How does a binder grip a surface that mixes opposite charges with nonpolar groups? Burying a charge without a partner costs energy, while nonpolar contact pays only when the shapes fit. That is the problem at this site on the constitutive methylated-DNA--protein-cysteine methyltransferase of Alphaproteobacteria, a DNA repair protein.

Target sequence: MLSASFYTKIGLLSISEAKGSIVSLNWEEKDTKRKTDVASELIKEARRQVEAFLEGNLVVFNLPISPGGSVFQRKVYDQLSNICFGEIRTYGDIAKTIHSGPRPVGNACASNPLPIIIPCHRVLSKTGLGGYSGPGGVETKKFLLDLERNTQKNK

Starting nanobody: QVQLVESGGGLVQAGGSLRLSCAASRSFDSIYLIGWYRQAPGKQRELVADILLIGLAKYADSVKGRFTIARDNAKNTAYLQMNSLKPEDTAVYYCNAIIGGEDYEDLWGQGTQVTVSS

A model of the two together, with the target as the first chain:
């Protein structure tokens, strides 16, 4: 497993790969001890796409991913990946598609190993933004949604 | 080359207020994180507060509710408003900025003394 970290406008991100696929994206704290990062060409490309997305210059990720998880979690992640840039769904919308309920869907979203790349930020509750597991929680989710809306306006 | 220009600081009585400023010497597009660390004599440098480019701020527990960090992205400047100052806030305050991504630059200011008398 290879991993590398890089700073972005939403914090210090770490991307990991295994067996030729991206397997995780995590936020890290700045106080992390200096470590030997190993940035493969795949990790470098994933970084480039994440940076381009955060600048509003990429709308579709093109990366080999392997998020893992339970059968149910993977069904949720597949549905999330089908939500296009600038679009939203509710937890209930996803739940209906996979014959489940909004609470189990929400739990799977909270466990998303590849936030941003698998767009769990595009899923909202009926009454508001819902939760988000990244740093800043709802503030980060709001930023991502505003980014996508503003990018669509300019296109 | 970018340099950090610090201002503010000085001597103040307990309960008083100070405002620190930290500006990049040139305009540039990607100060991802900017904030302050402080170091009192005989102690390790500690994070006081920082703020991401997106406006998300983080504070040390010892300053929450008393200090407020803000940034003006058009000016590449951050401000630390320090209210209800205590003698234990006495330290040299160092501005720190992170510029770039994978090969980021970790820039430090020269520091400014803050002294809070009882």
């Amino acid at each position: 497993m290879l991993s590398a970290s890089f700073y972005t406008k939403i914090g210090l991100l770490s991307i990991s790969e295994a067996k030729g696929s991206i397997v995780s994206l995590n936020w890290e704290e700045k106080d992390t001890k200096r470590k030997t990062d190993v940035a493969s060409e795949l990790i470098k490309e994933a970084r480039r796409q994440v940076e381009a997305f955060l600048e509003g210059n990429l709308v579709v990720f093109n990366l080999p991913i392997s998020p893992g998880g339970s059968v149910f979690q993977r069904k949720v992640y597949d549905q999330l990946s089908n939500i296009c840039f600038g679009e939203i769904r509710t937890y209930g919308d996803i739940a209906k598609t996979i014959h489940s309920g909004p609470r189990p869907v929400g739990n799977a979203c909270a466990s998303n190993p590849l936030p941003i790349i698998i767009p769990c930020h595009r899923v909202l509750s009926k009454t508001g933004l819902g939760g988000y597991s990244g740093p800043g929680g709802v503030e980060t989710k709001k930023f991502l949604l505003d980014l996508e809306r503003n990018t669509q306006k300019n296109k | 080359q970018v340099q950090l220009v610090e201002s503010g600081g000085g001597l103040v009585q307990a309960g008083g207020s100070l405002r620190l400023s930290c500006a990049a010497s040139r305009s540039f597009d990607s100060i991802y994180l900017i904030g302050w660390y402080r170091q009192a004599p005989g102690k390790q440098r500690e994070l006081v507060a920082d703020i991401l480019l997106i406006g998300l701020a983080k504070y040390a527990d010892s300053v929450k509710g008393r200090f407020t960090i803000a940034r003006d992205n058009a000016k590449n400047t951050a401000y630390l408003q320090m209210n209800s100052l205590k003698p234990e806030d006495t330290a040299v305050y160092y501005c720190n900025a992170i510029i770039g991504g994978e090969d980021y630059e970790d820039l430090w200011g020269q520091g400014t003394q803050v002294t809070v008398s009882s």

All structures and binding effects here are computed, judged from a predicted interface rather than measured. Numbering runs sequentially along each chain, not by an antibody scheme, and residues are the nanobody's unless assigned to the target. Each step mutates the best design so far, called the reference.

What does S30R, in the binding loop CDR1, do for the starting design?

Result: It is predicted to be beneficial and becomes the reference. The starting nanobody cannot be placed reliably on the target, whereas R30 forms a salt bridge with the target's helical E55. The long, positive side chain may supply an anchor that serine cannot.

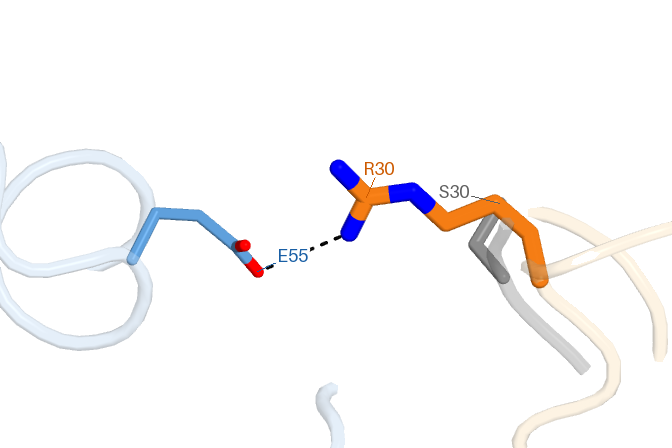
S30R beside target E55, with the old side chain gray, the new one orange and target residues blue. Only one of the repeated predictions is pictured each time, with dashes for its possible hydrogen bonds; the discussion ignores those that don't recur across predictions.

What if Y32L in CDR1 is paired with L53R in CDR2?

Result: The pair is predicted to be strongly deleterious and is dropped. In the reference, Y32 rests against the target's strand residues Y7 and T8, and L53 against target K9. The mutant has no dependable binding position.

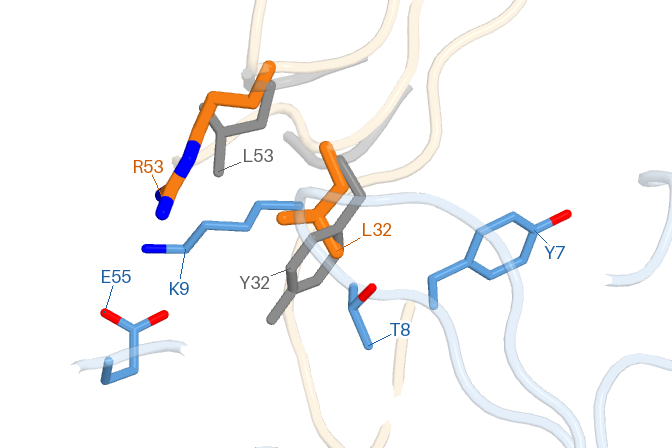
Y32L and L53R with target Y7, T8, K9 and E55.

How does Y32L fare alone?

Result: It is predicted to be deleterious and is not kept. The binding position again becomes uncertain, suggesting that leucine cannot replace the ring against target Y7 and T8. The larger loss in the previous step implies that L53R adds harm, perhaps through repulsion from target K9.

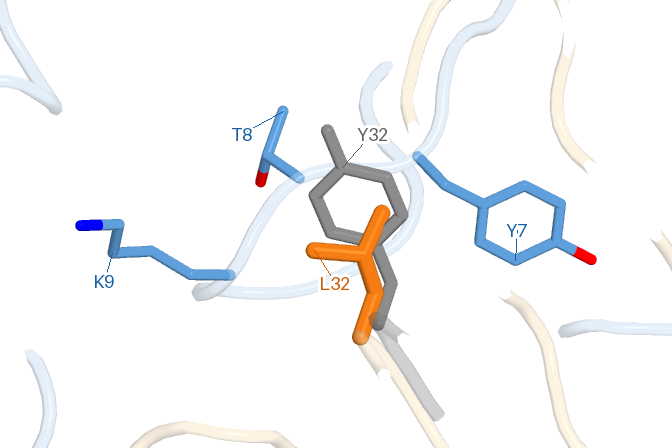
Y32L with target Y7, T8 and K9.

Does moving a side-chain branch, with L56I in CDR2, matter?

Result: The mutation is predicted to be beneficial and joins the reference. L56 touches target G136, while I56 lies against the target's P135, E139 and T140. Isoleucine's shape seems to suit this junction of loop and helix better.

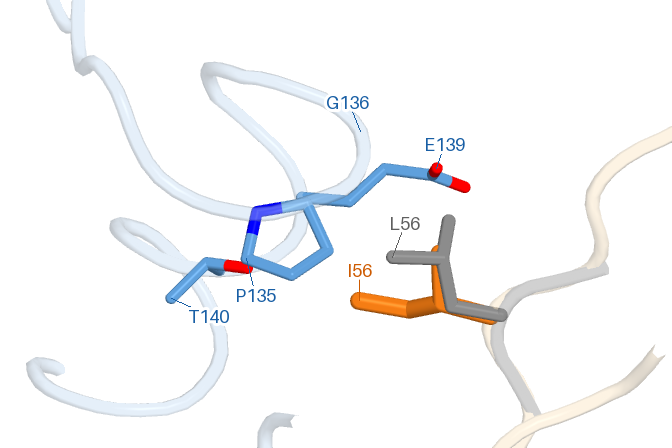
L56I with target P135, G136, E139 and T140.

What follows from Y32R together with L53Y?

Result: The predicted effect is deleterious, so the reference stands. R32 keeps the packing against target Y7, T8 and K9, Y53 still meets target K9, and framework Y37 gains a hydrogen bond to target K30. However, R32 now pairs with target E55 while R30 loses that bridge, and L52 leaves target I10. The new salt bridge appears merely to replace an existing one.

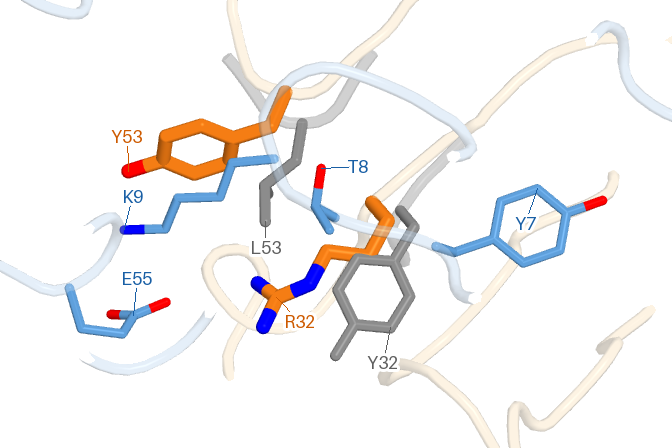
Y32R and L53Y with target Y7, T8, K9 and E55.

In CDR3, what does Y104N do?

Result: It is predicted to be strongly deleterious and is discarded. Asparagine still lies against target Y7 and adds a hydrogen bond to its backbone, while G101 gains a backbone hydrogen bond with target R47. These added contacts do not explain the loss.

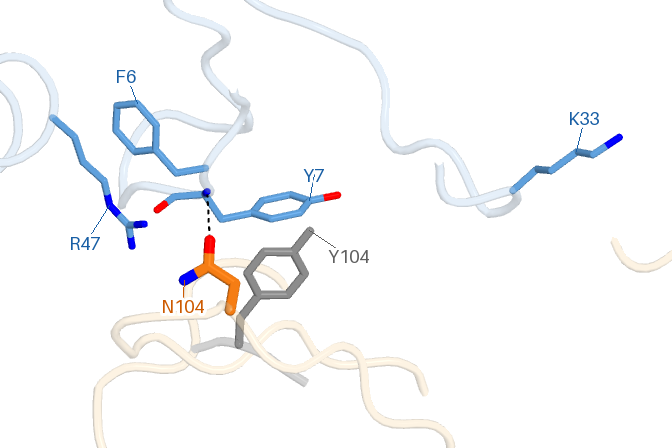
Y104N with target F6, Y7, K33 and R47.

What about Y104Q combined with L53E?

Result: Together they are predicted to be strongly beneficial, and both are carried forward. E53 sits against target K9 as leucine does, possibly with added charge attraction, although no salt bridge appears. Q104 keeps the packing against target Y7 and hydrogen-bonds to its backbone. Asparagine does the same, so that bond alone cannot account for the gain, and neither mutation can be credited separately.

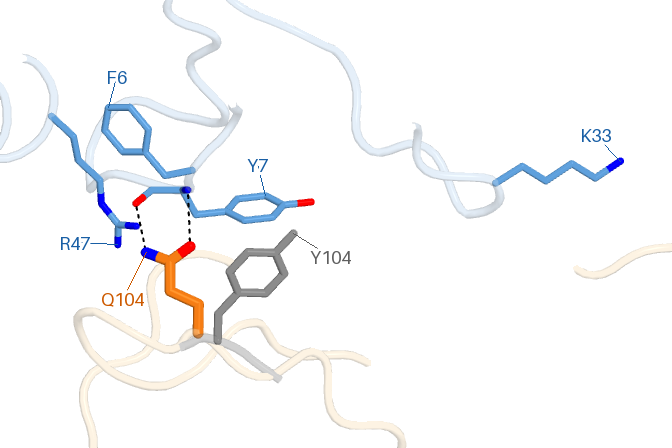
Y104Q with target F6, Y7, K33 and R47.

How do two tyrosines, K58Y in CDR2 and I98Y in CDR3, affect the design?

Result: They are predicted to be strongly deleterious, and neither stays. Position 58 gives up its salt bridge with target E29 and finds no lasting partner. Y98 retains target Y7 but loses target K30, whose bridge to D106 also disappears. Lost charge pairing along this target loop is a plausible cause.

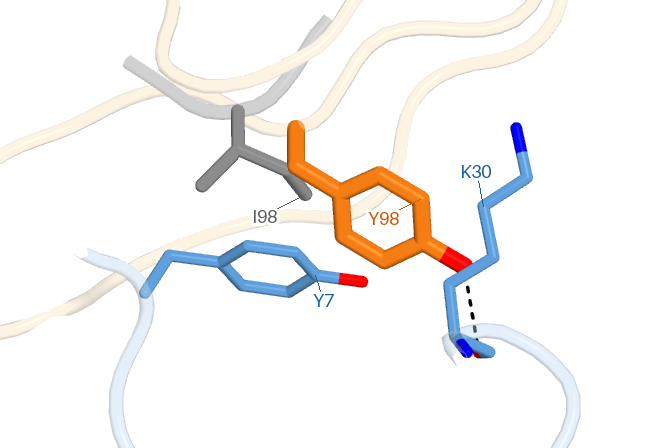
I98Y with target Y7 and K30.

What happens when Y32M introduces a flexible side chain?

Result: A deleterious effect is predicted, and Y32 stays. Methionine touches the same target residues, Y7 and T8, so the contacts leave the difference unexplained. A rigid, flat ring may fit the strand better.

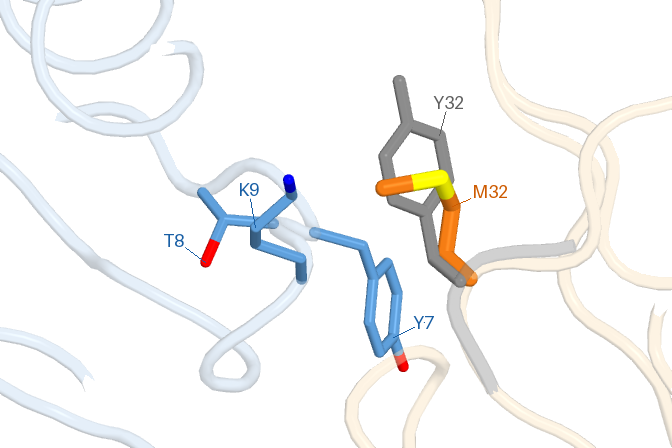
Y32M with target Y7, T8 and K9.

What comes of I56M alongside D106H in CDR3?

Result: This step is predicted to be strongly deleterious and is set aside. Of isoleucine's partners, M56 keeps only target E139. H106 trades the salt bridge with target K30 for glancing contact with target Y7 and D31. L52 also loses target P135, and I98 loses target K30, so both packing and charge pairing probably suffer.

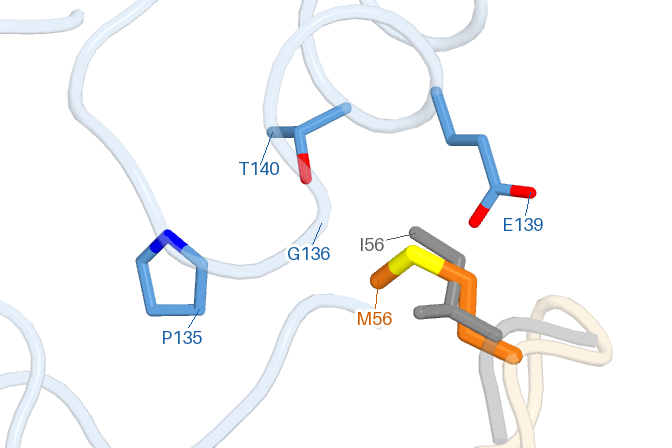
I56M with target P135, G136, E139 and T140.

Suppose D29I in CDR1 is combined with D106E?

Result: The combination is predicted to be beneficial and becomes the reference. Position 29 has no stable target contact before or after. E106 preserves the bridge with target K30, while Y37 gains hydrogen bonds to target K30 and D31 and packs against the latter. The longer acid may let this region settle differently, though D29I could contribute indirectly.

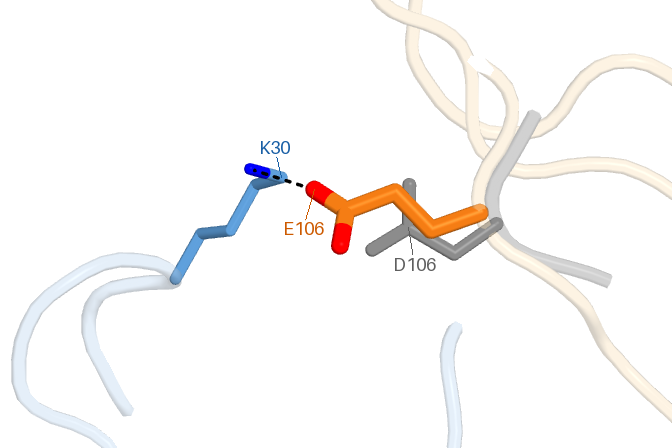
D106E with target K30.

How does the interface respond to I98F?

Result: The mutation is predicted to be deleterious, so I98 remains. Phenylalanine still meets target Y7 and K30, but E106 loses its salt bridge, and Y37 leaves target D31 while packing against target K30. The larger ring seems to disturb its polar neighbors.

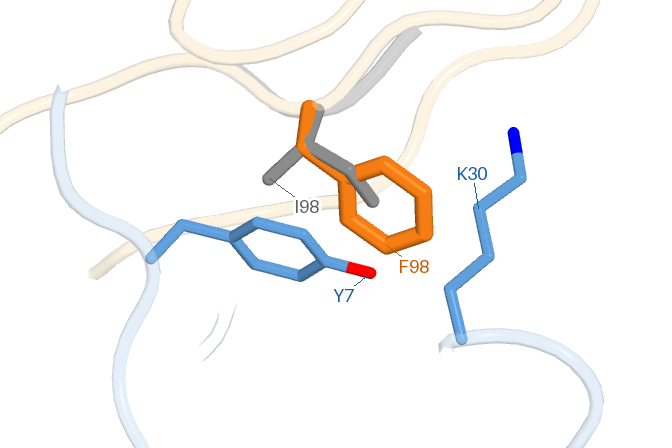
I98F with target Y7 and K30.

What if Y32G removes a side chain entirely?

Result: This is predicted to be strongly deleterious and is rejected. Glycine only grazes target Y7 and loses target T8. L33 picks up contact with target Y7, but Y37 parts from target D31 and I98 from target K30, suggesting that Y32 also helps position the wider interface.

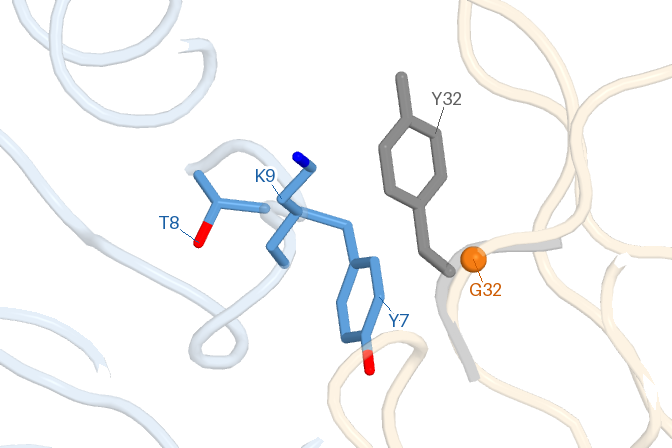
Y32G with target Y7, T8 and K9.

What do N96D and G101A, both in CDR3, change?

Result: They are predicted to be neutral, leaving the reference unchanged. The hydrogen bond from position 96 to target K30 becomes a salt bridge, and A101 keeps the backbone hydrogen bond with target R47. With E106 already paired to that lysine, another acid may add little.

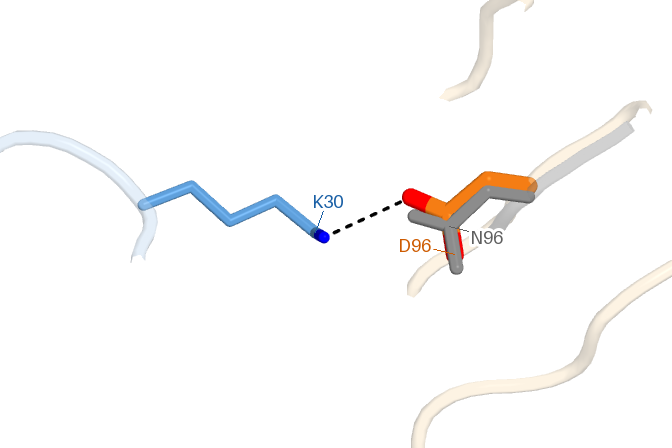
N96D with target K30.

Along the same loop, how do E102W and Q104V fare?

Result: The prediction is deleterious, and both are dropped. W102 lies against target R47 in place of a backbone hydrogen bond, and V104 touches target Y7 without bonding to its backbone. Packing apparently does not compensate for these polar links.

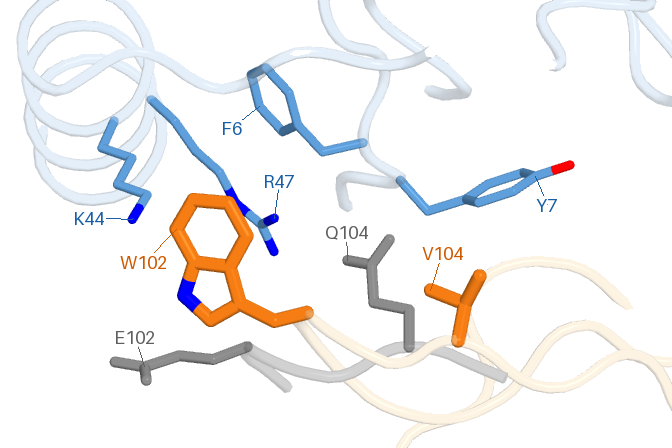
Q104V and E102W with target F6, Y7, K44 and R47.

What is the effect of E53R with I98V?

Result: The pair is predicted to be strongly deleterious and is not adopted. R53 still contacts target K9, while the shorter V98 keeps target Y7 but loses target K30. R30 no longer sits close to the like charge of target K9, yet R53 may bring its own repulsion. Either mutation could be responsible.

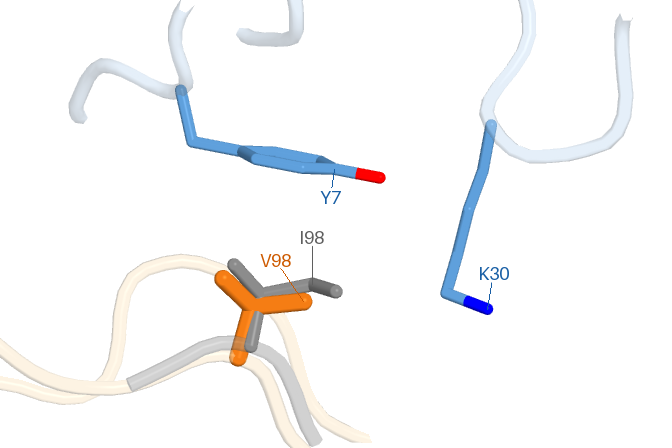
I98V with target Y7 and K30.

What happens with Y32F in CDR1 and L52S in CDR2?

Result: They are predicted to be deleterious, and the reference holds. F32 preserves contact with target Y7 and T8. L52 nestles against target I10, G11 and P135, whereas serine only brushes target K9, although I56 gains target G136. Lost leucine packing is the likelier cause, but the tyrosine hydroxyl is not tested separately.

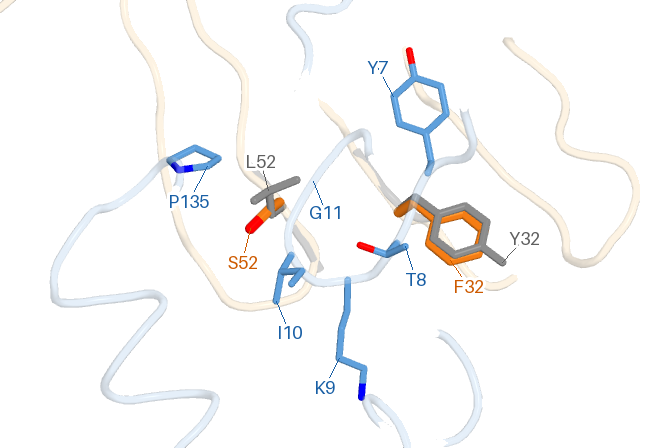
Y32F and L52S with target Y7, T8, K9, I10, G11 and P135.

The best design overall carries D29I, S30R, L53E, L56I, Y104Q and D106E. It is predicted to bind far better than the start, with a confidently modelled interface.

Final sequence: QVQLVESGGGLVQAGGSLRLSCAASRSFIRIYLIGWYRQAPGKQRELVADILEIGIAKYADSVKGRFTIARDNAKNTAYLQMNSLKPEDTAVYYCNAIIGGEDQEELWGQGTQVTVSS

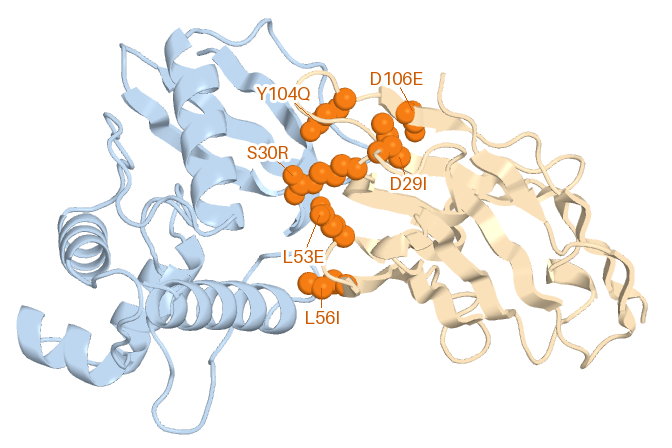
The final complex, with the target pale blue, the nanobody pale orange and side chains that differ from the start as orange spheres.

So what does this target want from a binder? The predictions favor matched charges: R30 for target E55, K58 for target E29, and an acid at 106 for target K30, supported by hydrogen bonds from N96 and Y37. They also favor E53 beside target K9 in combination with Q104 bonded to the backbone of target Y7, while positions 101 and 102 make backbone hydrogen bonds with target R47.

For packing, the predictions favor tyrosine at 32 against target Y7 and T8, isoleucine at 98 against target Y7 and K30, and the branched nonpolar L52, I54 and I56 across the patch around target I10, P135 and F143. They argue against nonaromatic residues at 32, rings at 98, arginine at 53, asparagine at 104, and trading established salt bridges or hydrogen bonds for bulk.